The target is a DUF4124 domain-containing protein from Gammaproteobacteria.

Target sequence: MKKQIVLLLSSLTVSSALFTTPLAYSHDRGHSREWSDNNSYDVRYDRENTNRDREDINHERDAAHREFDAMMRDVDEENREIDRWQSSQRYNHQAVAEEANRKRDALNRKRDRINRERDRMNRYYDEQNRALDRRN

Starting nanobody (VHH), numbered sequentially along the chain: EVQLVESGGGLVQAGGSLRLSCAASGFIFRLAAMGWYRQAPGKQRVVVASIVWDGKTAYPDSVKGRFTISRDNAKNTVYLQMNSLKPEDTAVYYCAKLTTAGKTAEHWGQGTQVTVSS

Modelled complex:
Amino acid sequence: MKKQIVLLLSSLTVSSALFTTPLAYSHDRGHSREWSDNNSYDVRYDRENTNRDREDINHERDAAHREFDAMMRDVDEENREIDRWQSSQRYNHQAVAEEANRKRDALNRKRDRINRERDRMNRYYDEQNRALDRRN
Amino acid sequence: EVQLVESGGGLVQAGGSLRLSCAASGFIFRLAAMGWYRQAPGKQRVVVASIVWDGKTAYPDSVKGRFTISRDNAKNTVYLQMNSLKPEDTAVYYCAKLTTAGKTAEHWGQGTQVTVSS
Repeated sequence: MKKQIVLLLSSLTVSSALFTTPLAYSHDRGHSREWSDNNSYDVRYDRENTNRDREDINHERDAAHREFDAMMRDVDEENREIDRWQSSQRYNHQAVAEEANRKRDALNRKRDRINRERDRMNRYYDEQNRALDRRN
Repeated sequence: EVQLVESGGGLVQAGGSLRLSCAASGFIFRLAAMGWYRQAPGKQRVVVASIVWDGKTAYPDSVKGRFTISRDNAKNTVYLQMNSLKPEDTAVYYCAKLTTAGKTAEHWGQGTQVTVSS
């Protein structure tokens, strides 16, 4: 027999948004559109529950931004490692420069992937807040 | 609070396969780096696979080609597929949440025993 599933929400906070009365996985949706919207996931809540949910969403968004900032700091350090590697080379300067450029290009593609994910997560959190606005 | 729950361990014959699962909660799984470690009796816990947020993986030579880490962000779950198992793979396997750079374990699961018999 399976017990409580706490894995529903990837909350990094002590907030209880997921269990504010078994509130469904409203990651980015309002609860009123699907077959279950007015039943098991449409728990009765008041202004206080909506305020807690908004605070949880904003806290999670801030945590995500800190993670993206850390990823960018790691990218910046990798770039400095490329510079140090290039400066340490004594011979074959043209081949070294071409390899350094390939490394920098790969690093720029990594930076772009991080920025695209940041944009996607920002859109996710914007939709979560819009869904909360629709509940009022 | 971070929770990591491993499952899928057990007894398997040499040459066999086993798939471990790790259910995660308490953090933004999609952005996290995750890893699998193992600890054989009397030895230090060592990494056997890691995966960063965008899916890039790393393995030590001892398991490369035999083990595959993967993640399912919709299920907040990381997996370890272990093929061509050998008696020396016998250990307790731990799921870990890693630092953002993927180099250091921050949190551990309780572990699942894998025993490979000859």

All structures and effects on binding are a prediction model's estimates, presumably reasonable but not measured.

The first variant, Arg30Ala in the binder's CDR1, gives a large predicted loss. Arginine rests against target Arg120 despite their like charges, whereas with alanine no reliable complex emerges. A methyl group may offer too little to this surface, and the starting design remains the parent sequence.

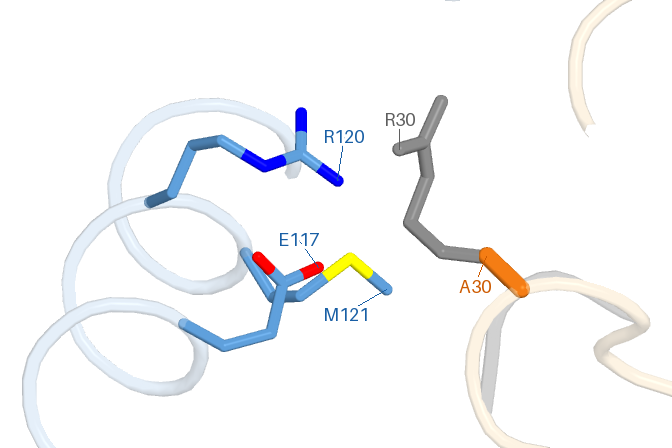
Arg30Ala is laid onto the earlier pose, with the old side chain gray, the new one orange and target Glu117, Arg120 and Met121 blue. Each close-up shows one of several predicted models, with close polar atoms joined by dashes; the discussion ignores those that don't recur across predictions.

With Ala101Asn in CDR3, the modelled interaction gets stronger. Both side chains only graze target Asp74, but the binder shifts, so that its Leu31 meets target Glu67 and its Thr100 leaves target Ala70. The benefit may come from this repositioning, and the substitution is carried forward.

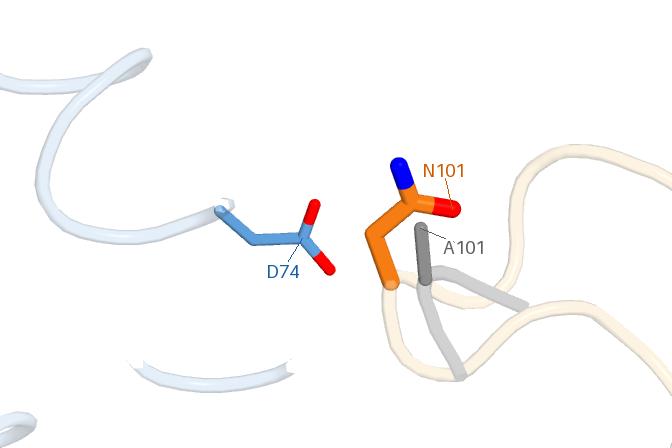
Ala101Asn is shown beside target Asp74.

Asn101His, at the same position, is strongly disfavored by the calculation. Asparagine brushes target Asp74, while the histidine variant cannot be placed with confidence. The bulkier ring may fit poorly, since losing so light a contact would hardly explain the result.

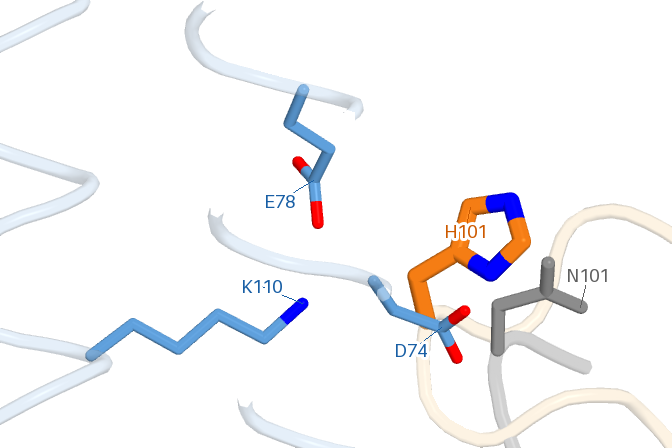
Asn101His appears with target Asp74, Glu78 and Lys110.

The Arg30Trp variant is predicted to bind far more weakly. In the current parent sequence, arginine forms a salt bridge with target Glu117 while staying near target Arg120. Tryptophan cannot supply that charge pairing and may be too bulky, and no dependable binding mode is found.

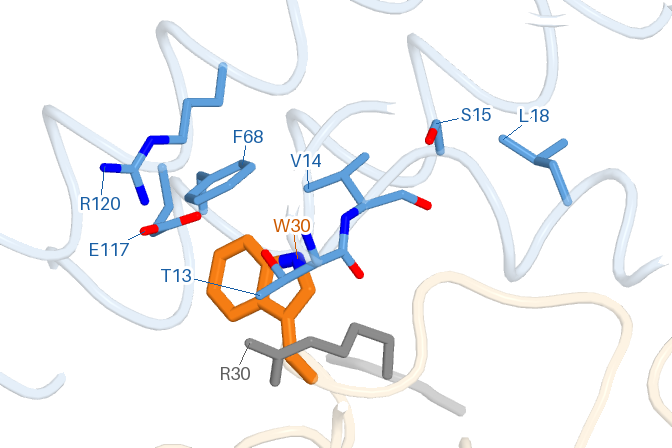
Arg30Trp is shown with target residues including Phe68, Glu117 and Arg120.

For Arg30Asn, the predicted effect is also strongly negative. The arginine that pairs with target Glu117 is gone, and the binder's placement becomes uncertain. Polarity alone appears insufficient, perhaps because the short amide does not reach the glutamate.

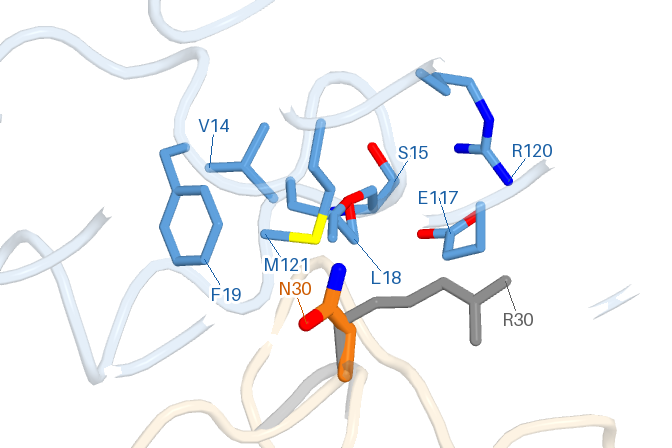
Arg30Asn is overlaid on the earlier pose near target Glu117, Arg120 and Met121.

Leu31Tyr in CDR1 weakens the modelled interaction. Leucine sits among target Ala64, Glu67, Phe68, Met71 and Met121, a mostly nonpolar patch. Tyrosine keeps most of these neighbors and adds a hydrogen bond to target Glu117, but it loses Met71 and the binder adopts a different orientation. The new bond apparently does not repay the disturbed packing.

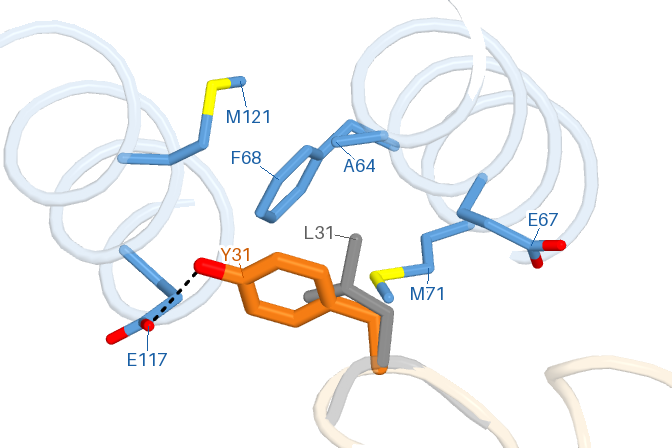
Leu31Tyr is shown with target Phe68, Met71, Glu117 and Met121, the old binder laid onto the new pose.

Val52Thr in CDR2 leaves predicted binding essentially unchanged. Valine has no consistent partner, and the similarly sized threonine only skims target Ile5, while a shift separates binder Leu31 from target Glu67. The position seems peripheral, and the parent sequence keeps valine.

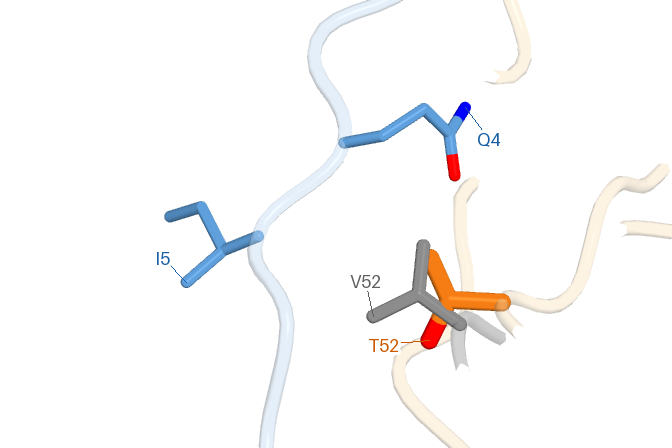
Val52Thr appears beside target Gln4 and Ile5.

Lys56Glu, also in CDR2, brings a predicted gain. The binder docks differently, yet neither residue makes lasting contact with the target, so direct contacts do not explain the result. The charge reversal may act through longer-range electrostatics. Glu56 joins Asn101 in the parent sequence.

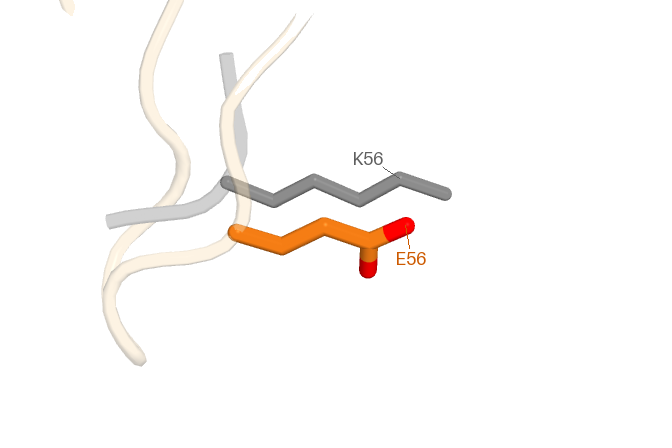
Lys56Glu is shown with no target residue near enough to draw.

The calculation disfavors Lys103Gly in CDR3. Neither residue engages the target steadily, and the loss comes even though a shift lets binder Thr100 hydrogen-bond to target Glu67 and lean on target Met71. The contacts leave this unexplained, although glycine could make the loop too flexible.

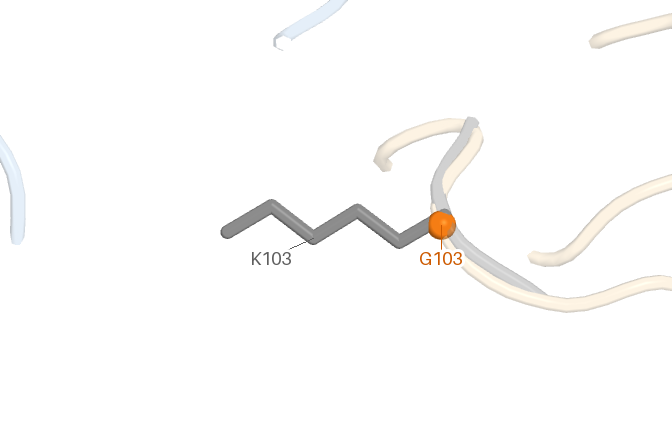
Lys103Gly is shown with the old binder laid onto the new pose and no target residue within drawing range.

The Arg30His variant is predicted to bind more tightly. Histidine replaces the salt bridge to target Glu117 with a hydrogen bond and preserves the contact with target Met121. Being mostly neutral, it plausibly serves the glutamate without the repulsion that arginine meets from target Arg120. The binder also shifts, bringing its Thr100 against target Met71 and giving its Asn101 a backbone hydrogen bond to target Asp74. His30 is carried forward.

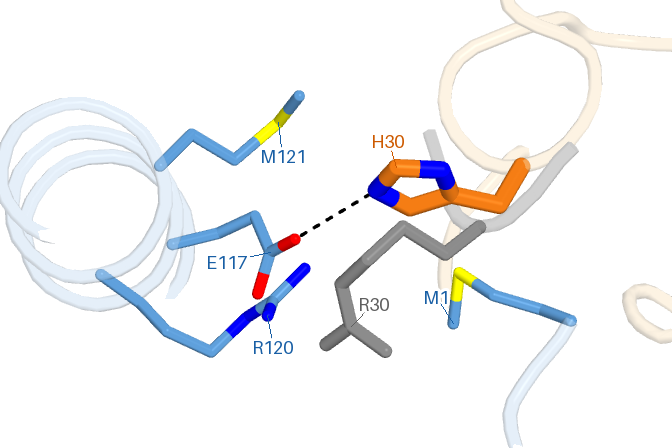
Arg30His appears among target Met1, Glu117, Arg120 and Met121.

With Thr100Lys in CDR3, the modelled interaction gets much weaker. Threonine lies against target Met71 and hydrogen-bonds to target Asp74, whereas lysine yields no credible complex. Although lysine could in principle pair with the aspartate, it is probably too long for this site.

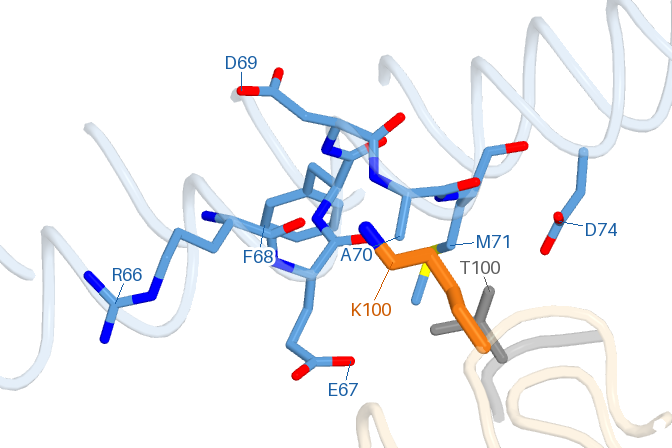
Thr100Lys is overlaid on the earlier pose near target Glu67, Ala70, Met71 and Asp74.

Leu31Glu produces a large predicted loss. Leucine's packing around target Phe68, Met71 and Met121 gives way to an ill-defined arrangement of the two chains. Burying a carboxylate in this greasy patch, close to target Glu67, is likely to be costly.

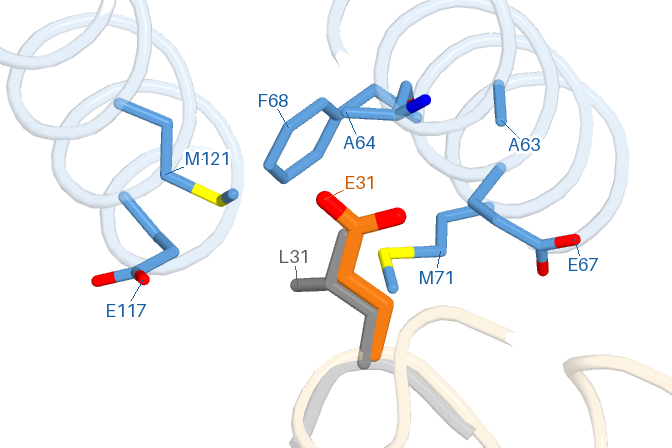
Leu31Glu is laid onto the earlier pose among target Ala64, Glu67, Phe68, Met71 and Met121.

Trp53Phe in CDR2 has a strongly negative predicted effect. Tryptophan spans target Met71, Arg113, Ile114 and Glu117, while phenylalanine, in a shifted complex, retains only Met71 and Ile114. The breadth of the indole ring therefore seems to matter beyond its aromatic character.

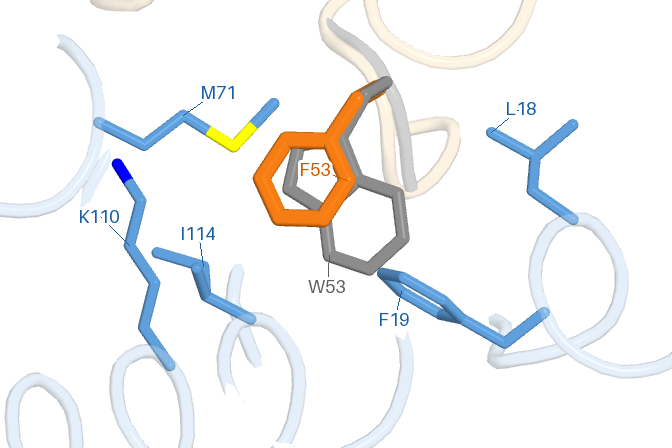
Trp53Phe is shown with target Met71, Lys110 and Ile114, the old binder laid onto the new pose.

His30Trp is heavily disfavored by the calculation. Histidine bonds to target Glu117 and touches target Met121, but the tryptophan variant finds no convincing position. Both rings can donate a hydrogen bond, which suggests that size or geometry is the obstacle.

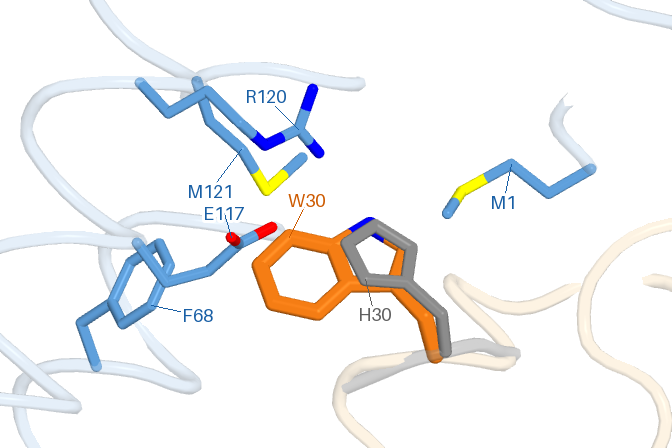
His30Trp is overlaid on the earlier pose beside target Phe68, Glu117, Arg120 and Met121.

For Thr100Ser, the predicted effect is about neutral. The binder shifts, and serine keeps the hydrogen bond to target Asp74 while giving up target Met71. A small hydroxyl-bearing side chain appears sufficient, with the extra methyl group adding little. Threonine stays in the parent sequence.

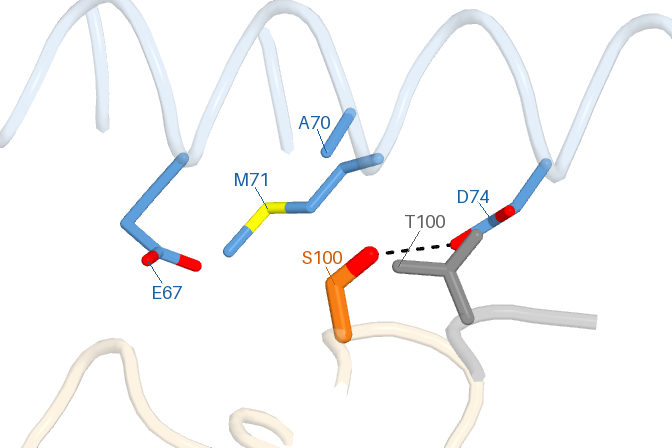
Thr100Ser appears with target Glu67, Ala70, Met71 and Asp74.

The Trp53Glu variant is predicted to bind much more weakly. The indole's broad contact is removed, and no trustworthy complex results. Any attraction to target Arg113 presumably fails to make up for the lost nonpolar cover over target Met71 and Ile114.

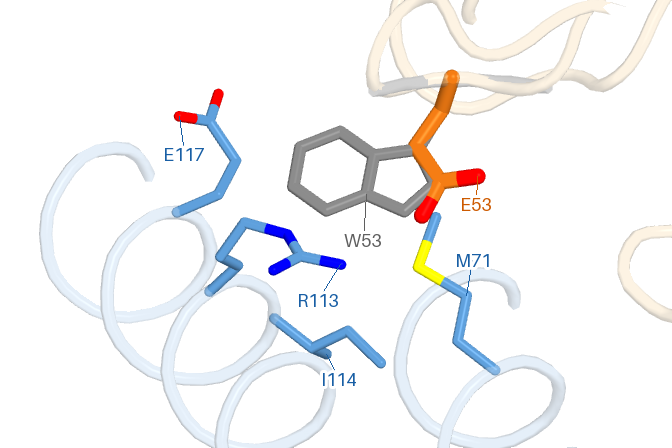
Trp53Glu is laid onto the earlier pose against target Met71, Arg113, Ile114 and Glu117.

Trp53Gln likewise gives a large predicted loss. Without tryptophan lying across target Met71, Ile114 and their neighbors, the binder again has no well-defined placement. Because glutamine is uncharged, the missing ring system is the likeliest cause common to the losses at this position.

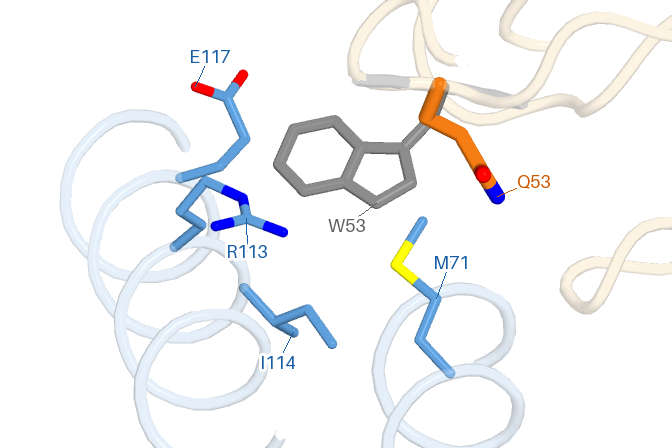
Trp53Gln is overlaid on the earlier pose with target Met71, Arg113, Ile114 and Glu117.

Asn101His, now made in the parent sequence carrying His30 and Glu56, greatly weakens the modelled interaction. Histidine keeps the backbone hydrogen bond to target Asp74 but loses asparagine's packing against it. As the complex shifts, binder Thr100 trades its hydrogen bond with Asp74 for one with target Glu67, and binder Leu31 parts from Glu67. The ring may unsettle the way CDR3 sits on the helix.

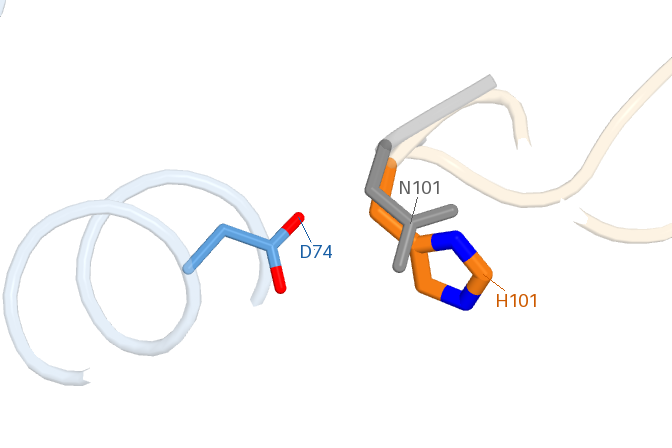
Asn101His is shown beside target Asp74, the old binder laid onto the new pose.

The best design combines Arg30His, Lys56Glu and Ala101Asn. It is predicted to bind far more tightly than the starting nanobody, although its interface is modelled with only moderate confidence.

Final sequence: EVQLVESGGGLVQAGGSLRLSCAASGFIFHLAAMGWYRQAPGKQRVVVASIVWDGETAYPDSVKGRFTISRDNAKNTVYLQMNSLKPEDTAVYYCAKLTTNGKTAEHWGQGTQVTVSS

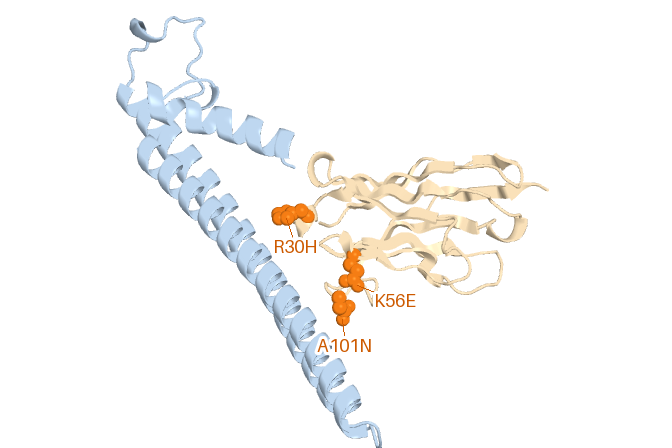
The whole final complex is shown with the target pale blue, the binder pale orange and the side chains that differ from the start as orange spheres.

Against this helical surface, the predictions favor a nonpolar core bordered by compact hydrogen-bonding residues. The core rests on leucine at binder position 31, in the patch around target Phe68, Met71 and Met121, and on tryptophan at 53, across target Met71, Arg113, Ile114 and Glu117. Binder Ile28 lies against target Glu60, Ala63 and Ala64, and binder Asp54 forms a salt bridge with target Arg113, though neither is tested by substitution.

At the border, the calculation prefers histidine at binder position 30, facing target Glu117, and threonine or serine at 100 with asparagine at 101, facing target Asp74. Away from direct contact, it favors glutamate over lysine at 56 and lysine over glycine at 103. The predictions argue against alanine, asparagine or tryptophan at 30, a charged or larger polar residue at 31, a smaller side chain at 53, lysine at 100 and histidine at 101.